The starting design was a 78-residue minibinder, four helices and a short closing strand, set against an RNA 2',3'-cyclic phosphodiesterase from unclassified Colwelliaceae (possibly one domain of the protein).

Target sequence: MGRYFFGLNLASAFKQEITNWRELHLPNDTKSVIAENFHITLVFLGMVEQETIQRCITETNNISANRFSILLNSVGFWPKPKVLFLASDDVAVTLSILVNNLTNIVINNGIKLQQRPYIPHLTLCRKAKALPNILAKPNFEIEFNNFCLYESISTDRGVQYKVVQTWPLNGS

Starting design: MLTEEEKKEFYKMLDKFVESSPDMSIESRNKFFDNFIELLKSKGLSKDEALDVIFDHLDPDAVFYSFGFLDPDFFKIQ

Predicted structure:
Amino acid sequence: MGRYFFGLNLASAFKQEITNWRELHLPNDTKSVIAENFHITLVFLGMVEQETIQRCITETNNISANRFSILLNSVGFWPKPKVLFLASDDVAVTLSILVNNLTNIVINNGIKLQQRPYIPHLTLCRKAKALPNILAKPNFEIEFNNFCLYESISTDRGVQYKVVQTWPLNGS
Amino acid sequence: MLTEEEKKEFYKMLDKFVESSPDMSIESRNKFFDNFIELLKSKGLSKDEALDVIFDHLDPDAVFYSFGFLDPDFFKIQ
């Protein structure tokens, strides 16, 4: 049994841009997420048995999905866990279709998911005290050409993400 | 503060919660979070240290999805 999610990785250039923006505009007394761990979740699966995840992988091979962009243009704050994140309030139709198709595969394989509006977001840092007053809003438009299945692995140095499988997104 | 054995026991509690959380109400999931934080504080940890125990073991998505923080009542956005 492991912990899995479908997600989007960012190219190194975007990771650097987000890191630079964070250094310029956010308080310096937070605990930063390392840029290697930047990602945007599509579907969180939770704890899943190995046979079940393998069936999800096999069925995901049949997905045909088009490329999309995500505009990270807002900052959010979760007060209880003290987390700041980047978000988008606009979900492209192609992204919504991919999330729905992955959700159906997951549910059809017996994994329970809670239904929620999908809000794409990228976690920036922990130990934040408040939603900061940002004069220069973020404006990261990122095109995605693939999506991944990740395993979340707890280590002595914190959580690491292992890419289990990658799937292309098509230009059509 | 916490021994490695104590951390492992708290990690097992978190894993079991993540697995069971889809069957729980929002209220019950939030109560588990509050009670888990208070349990760690009773061991001498600050809230930030208790959050470290959680985030050292659970990725942010596991926290947000399992505890229900993605509901509009639990975040602010600008």
């Amino acid at each position: 049994m492991g912990r899995y999610f479908f997600g989007l990785n960012l190219a190194s250039a975007f990771k650097q841009e987000i890191t630079n923006w964070r250094e310029l505009h956010l308080p310096n007394d937070t605990k930063s997420v390392i840029a290697e761990n930047f990602h945007i979740t599509l579907v969180f699966l939770g704890m899943v048995e190995q046979e079940t995840i393998q069936r999800c992988i096999t069925e995901t091979n049949n997905i045909s999905a088009n490329r999309f962009s995500i505009l990270l243009n807002s900052v959010g704050f979760w007060p209880k866990p003290k987390v700041l994140f980047l978000a988008s309030d606009d979900v492209a139709v192609t992204l919504s279709i991919l999330v729905n198709n992955l959700t159906n595969i997951v549910i059809n394989n017996g994994i329970k998911l809670q239904q929620r509006p999908y809000i794409p977001h990228l976690t920036l840092c922990r130990k934040a005290k408040a939603l900061p007053n940002i004069l220069a809003k973020p404006n990261f438009e990122i095109e995605f050409n693939n999506f991944c299945l990740y395993e979340s692995i707890s280590t002595d140095r914190g959580v690491q993400y292992k890419v289990v499988q990658t799937w292309p997104l098509n230009g059509s | 503060m916490l021994t490695e054995e104590e951390k492992k026991e708290f990690y097992k509690m978190l894993d079991k919660f993540v697995e069971s959380s889809p069957d729980m109400s929002i209220e019950s999931r939030n109560k588990f979070f509050d009670n888990f934080i208070e349990l760690l504080k009773s061991k001498g940890l600050s809230k930030d240290e208790a959050l470290d125990v959680i985030f050292d073991h659970l990725d942010p998505d596991a926290v947000f999805y399992s505890f229900g923080f993605l509901d509009p009542d639990f975040f602010k956005i600008q």

Binder helix 1 lay against the target's Phe44, Met47 and Lys112. Helices 2 and 3 met the target's Lys80–Pro81–Lys82 stretch, with helix 3 also reaching Arg126 and Lys127. Helix 4 sat by the target's His39, Thr41 and Trp78, and the binder's tail paired with the target strand running from Val75 to Phe77. All structures and effects on binding were computed, and none was measured. Each step made one or more swaps in the working design, the best so far, and was compared with it.

Step 1 was L58R/D59A. Binder Leu58 only grazed the target, while Asp59 formed a salt bridge with target Arg3, hydrogen-bonded to Ser152 and rested on Tyr161. The variant was expected to be a much weaker binder. Ala59 kept only the Tyr161 contact, and Arg58 lay against Arg3. Trading attraction for repulsion there probably hurt, though neither swap was tested alone.

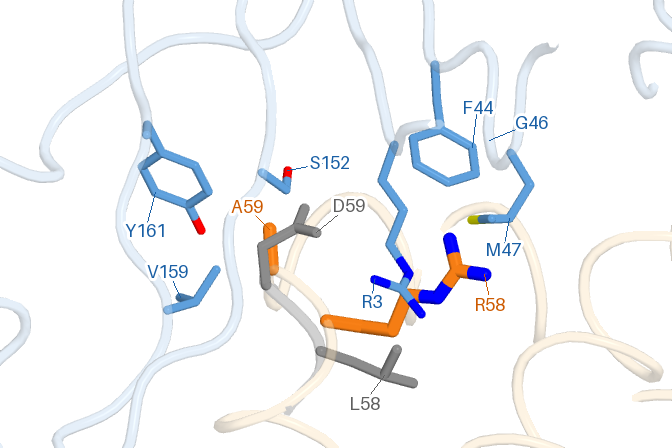
L58R/D59A near target Arg3, Ser152 and Tyr161, with old side chains gray, new ones orange and target residues blue. Only one of the repeated predictions is pictured each time, with dashes for its possible hydrogen bonds; some don't hold up in repeat predictions, and the text doesn't count them.

Step 2, L51H, changed a helix 3 leucine that sat against the target's Pro81 and Lys82. A far weaker binder was expected. His51 hydrogen-bonded to the Pro81 backbone but gave up the packing, which suggests that nonpolar contact was worth more here than a polar bond.

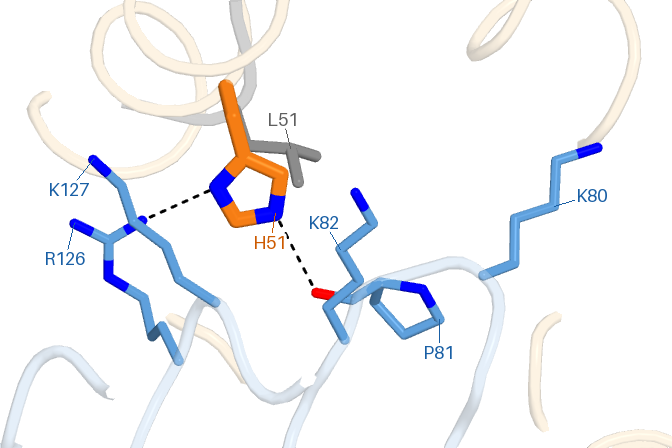
L51H beside target Lys80, Pro81 and Lys82.

In step 3, S21N/K76E altered two binder residues that bonded through their backbones, Ser21 to target Gln114 and Lys76 to target Phe77. The result was expected to bind much more weakly. It could not be placed reliably on the target, so no contacts explain the loss or single out either swap.

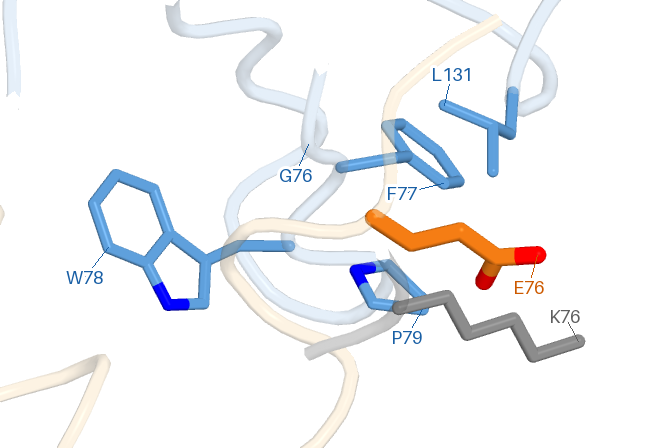
K76E, laid onto the earlier design's pose, near target Phe77, Trp78 and Pro79.

Step 4 tried F55H/F69D. Binder Phe55 lay on the target's Pro81, Val83 and Arg126; Phe69 covered Trp78, Lys80 and Pro81, and its backbone bonded to Trp78. This pair was expected to make a weaker binder. His55 retained only Arg126, and Asp69 touched only Lys80, forming a salt bridge. The new charge pair apparently could not make up for the lost nonpolar cover.

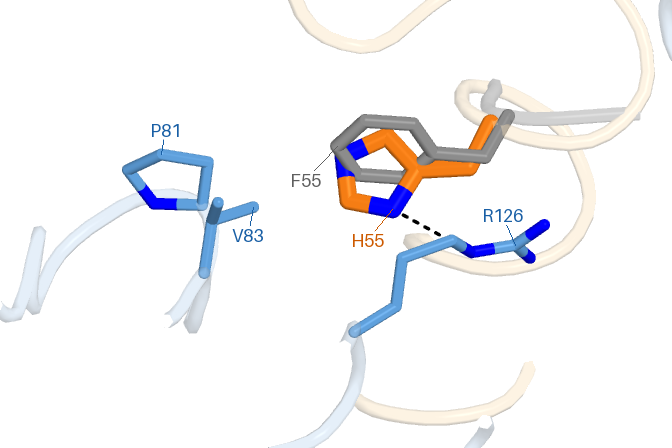
F55H with target Pro81, Val83 and Arg126.

L51K/D61S, step 5, replaced the binder leucine on target Pro81 and Lys82, along with the aspartate that hydrogen-bonded to target His39 and Thr41. Binding was expected to be far weaker. Ser61 kept the Thr41 bond and touched Phe44 but lost His39, while Lys51 merely brushed Lys80. As with histidine, the packing at position 51 disappeared, a plausible part of the cost.

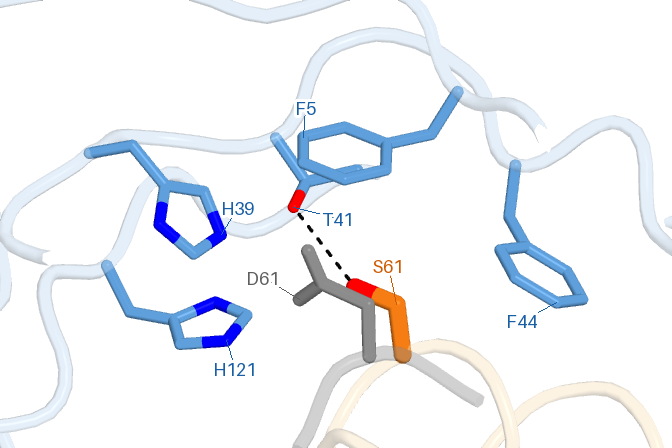
D61S among target His39, Thr41 and Phe44.

Step 6 combined R29Q/K76Q. Binder Arg29 hydrogen-bonded to and leaned on target Gln114, but stood near the like-charged Arg116. Lys76 paired its backbone with target Phe77. The variant was expected to be a stronger binder and became the working design. Gln29 hydrogen-bonded to Arg116, and Gln76 preserved the strand pairing. Removing positive charge near a basic surface may have helped, but the credit cannot be divided between the swaps.

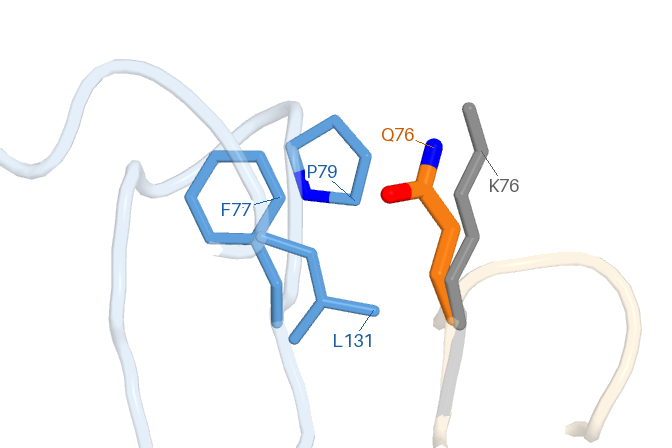
K76Q beside target Phe77, Pro79 and Leu131.

Step 7, F75Y, added a hydroxyl to the binder ring nestled against target Trp78, Phe85 and Ile119. The expectation was a much weaker binder. Tyr75 touched the same residues, so its own contacts do not explain the drop. Farther away, binder Asn30 and Phe33 lost their hold on target Lys80.

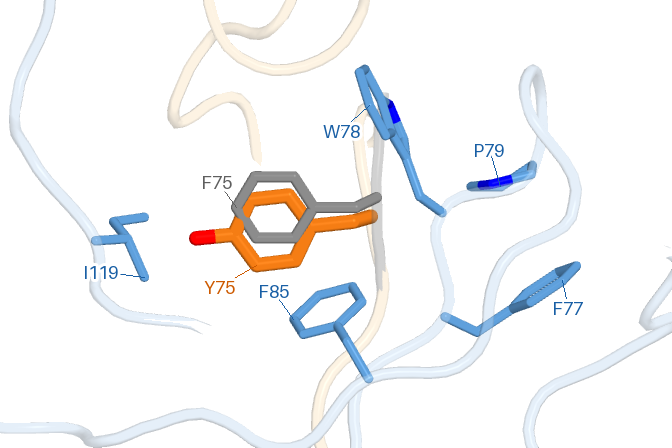
F75Y against target Trp78, Phe85 and Ile119.

In step 8, D23N neutralized the binder aspartate that formed a salt bridge with target Lys112. This design was expected to bind far more weakly. Asn23 found no lasting partner, the binder shifted, and its Pro22 left Lys112 too. Since asparagine is nearly the same size, the charge was probably what held this edge in place.

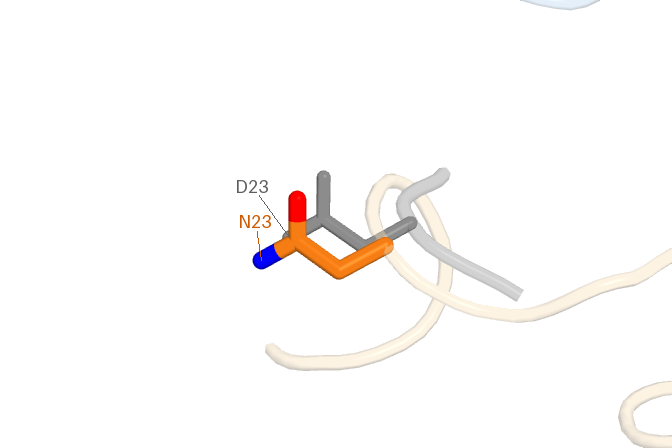
D23N, with the old binder laid onto the new pose and no target residue close enough to draw.

Step 9 was F74Y/F75Y. Binder Phe74 skimmed the target's Phe77, Trp78 and Pro79, while Phe75 sat on Trp78, Phe85 and Ile119. A much weaker binder was expected. Tyr74 lay on Lys80, and Tyr75 kept only Trp78. Leaving the nonpolar patch may have contributed, although F75Y had already fared poorly without leaving it.

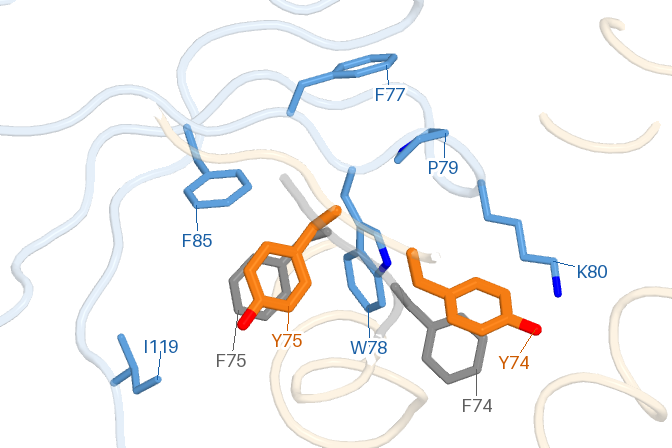
F74Y/F75Y near target Trp78, Lys80, Phe85 and Ile119.

Step 10 introduced D15L/I77M. In the working design, binder Asp15 made only glancing contact with target Arg3, and Ile77 rested on target Ser74 and Gly76. The pair was expected to weaken binding greatly. No dependable bound arrangement emerged, leaving the cause unresolved.

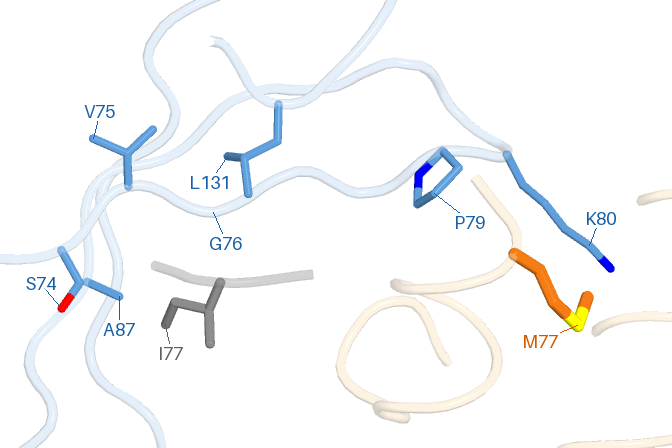
I77M, laid onto the earlier design's pose, near target Ser74, Val75 and Gly76.

D23N/L70M, step 11, changed the binder's salt-bridge partner for target Lys112 and a loop leucine lying on target Trp78. The variant was expected to be a far weaker binder. Met70 kept Trp78 and added Pro81 and a backbone bond to Arg116, but Asn23 was again unpaired and the binder again moved. D23N alone could account for this, so little was learned about methionine.

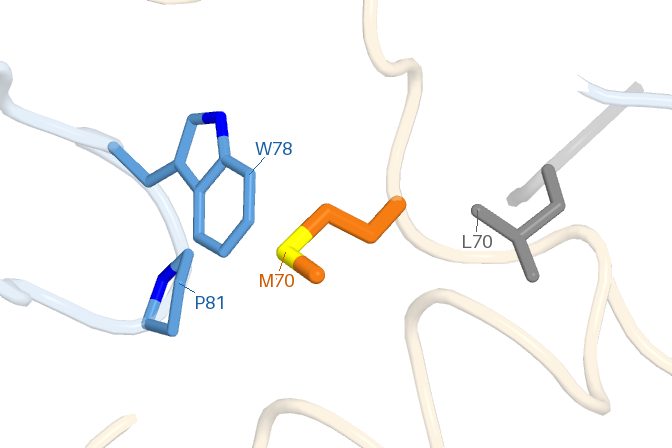
L70M with target Trp78 and Pro81, the old binder laid onto the new pose.

Step 12 tried D61L/F69M. Binder Asp61 hydrogen-bonded to target His39 and Thr41 and touched Phe44, while Phe69 spanned Trp78, Lys80 and Pro81. Much weaker binding was expected. Leu61 fitted against Phe5, His39, Phe44 and Tyr161 but could not replace the hydrogen bonds, and Met69 made only a backbone bond to Lys80. Either the lost polar bonds or the lost ring could have been responsible.

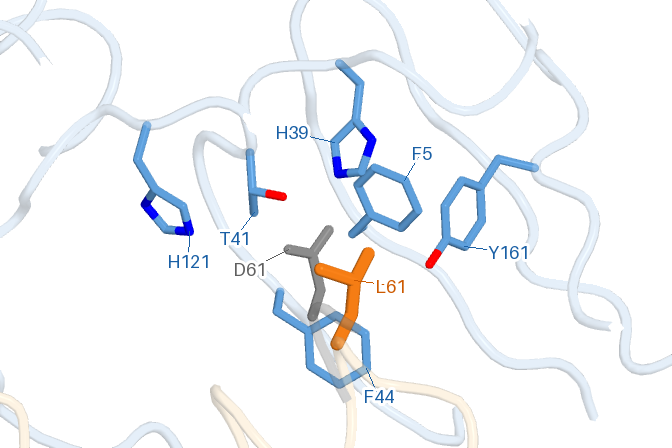
D61L among target Phe5, His39, Thr41, Phe44 and Tyr161.

In step 13, F64P replaced a helix 4 phenylalanine that lay on the target's Trp78 and Val83. It was expected to give a far weaker binder. Pro64 left both and only grazed Arg116, and binder Asp59 lost its salt bridge to target Arg3. Proline lacks a backbone NH and may have distorted the helix.

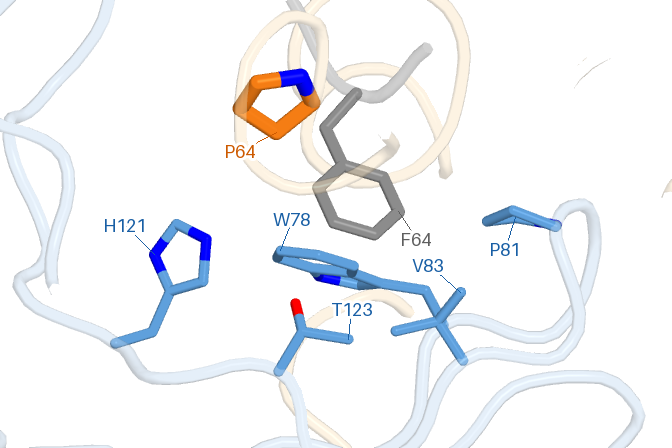
F64P near target Trp78, Pro81 and Val83.

Step 14, I26V, trimmed a binder residue that scarcely reached target Arg116. The variant was expected to bind about as well, and the working design stayed as it was. Val26 had no consistent target contact, so presumably little had been at stake.

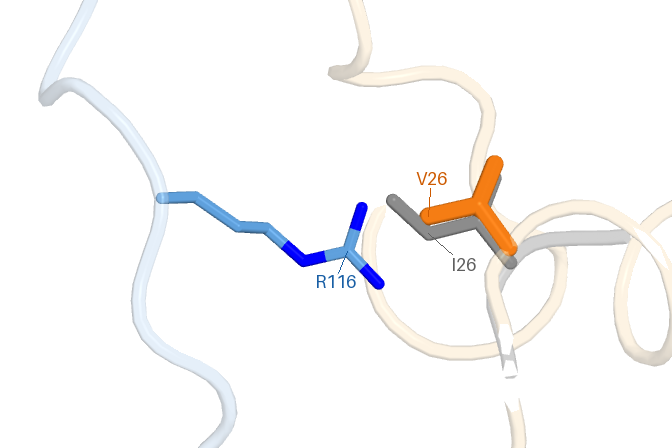
I26V near target Arg116.

Step 15 paired N30L/F74Y. Binder Asn30 hydrogen-bonded to target Lys80, and Phe74 lightly touched Phe77, Trp78 and Pro79. The outcome was expected to be a much weaker binder. Leu30 had no stable contact, and Tyr74 just brushed Pro79. Binder Phe33 and Asp34 also let go of Lys80, so the loosening of helix 2 is a likely cause, though neither swap was isolated.

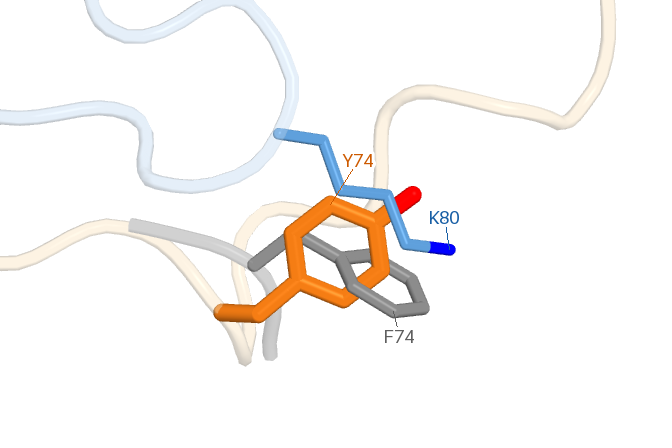
F74Y beside target Lys80.

In step 16, E19M changed a helix 1 glutamate resting on target Met47. Expected binding was essentially unchanged, and the swap was not kept. Met19 stayed on Met47 and also reached target Met1. The position seemed to need no negative charge.

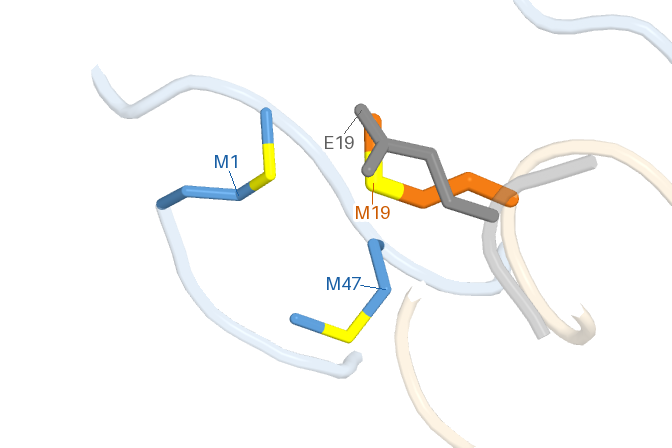
E19M with target Met1 and Met47.

Step 17, F64A, returned to the binder ring on target Trp78 and Val83. This variant was expected to be a stronger binder and became the working design. Ala64 still touched Trp78, while binder Val18, Pro22 and Asp34 gained packing on target Phe44, Leu113 and Lys80, respectively. A small, helix-friendly residue may have let the binder settle better. The ring was evidently dispensable, which points to the backbone as proline's problem.

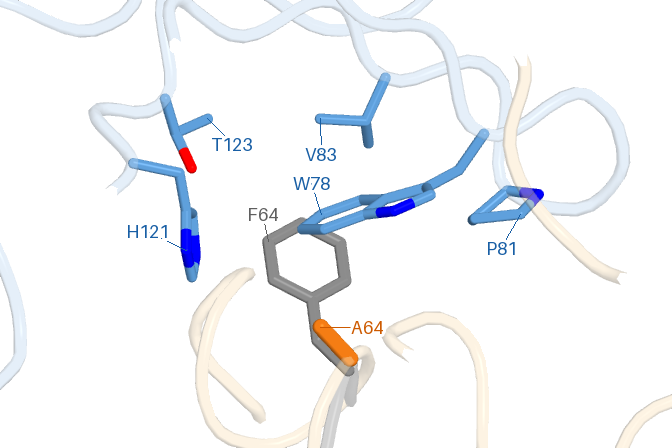
F64A near target Trp78, Pro81 and Val83.

Step 18 was E19K/F75Y, changing the binder glutamate on target Met47 and the phenylalanine on target Trp78, Phe85 and Ile119. The variant was expected to be neither stronger nor weaker, and was not adopted. Lys19 lay on Met1 and Met47, as methionine had, and Tyr75 kept Trp78 and Phe85. Tyrosine's earlier cost thus seemed to depend on context; either Ala64 or Lys19 might have offset it.

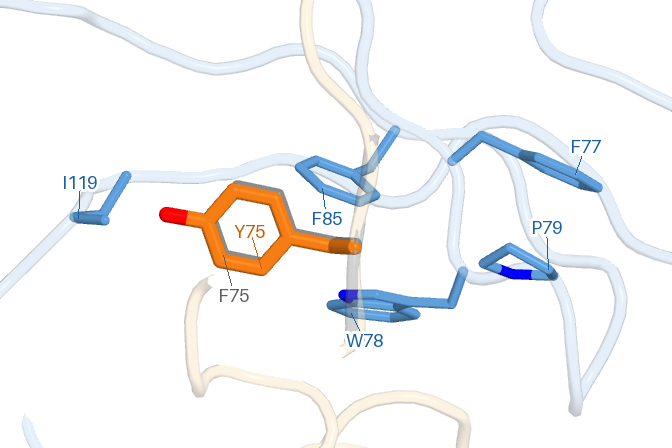
F75Y beside target Trp78, Phe85 and Ile119.

The best design overall came from step 17 and carried R29Q/F64A/K76Q. It was expected to be a far stronger binder than the starting design, and its interface was predicted with confidence. In this model, binder Gln29 hydrogen-bonded to target Gln114 rather than Arg116.

Final design: MLTEEEKKEFYKMLDKFVESSPDMSIESQNKFFDNFIELLKSKGLSKDEALDVIFDHLDPDAVAYSFGFLDPDFFQIQ

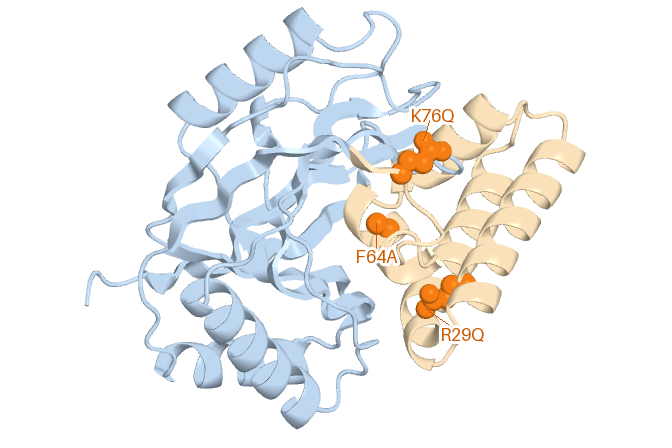
The whole final complex, target pale blue and binder pale orange, with side chains that differ from the start as orange spheres.

Overall, the predictions favored a binder that met this target's basic residues with acids. The clearest case was binder Asp23 at target Lys112. Asp59 at Arg3, Asp34 at Lys80, Asp48 at Lys82 and Asp52 at Arg126 and Lys127 fitted the pattern, though none was tested alone. Nonpolar cover was favored on the target's Trp78–Val83 stretch, from binder Leu51 and probably Phe55 and Phe69, with Phe75 the safer ring beside target Phe85. Hydrogen bonds from binder Asn30 to Lys80 and from Asp61 to His39 and Thr41 also appeared worth keeping.

Alanine was preferred at binder position 64, and glutamines at 29 and 76 were favored as a pair, with the tail's strand pairing intact. Positions 19 and 26 tolerated the changes tried. The predictions argued against neutralizing Asp23, putting a polar residue at 51 or a proline at 64, and, less certainly, placing positive charge next to the target's Arg3 or Arg116.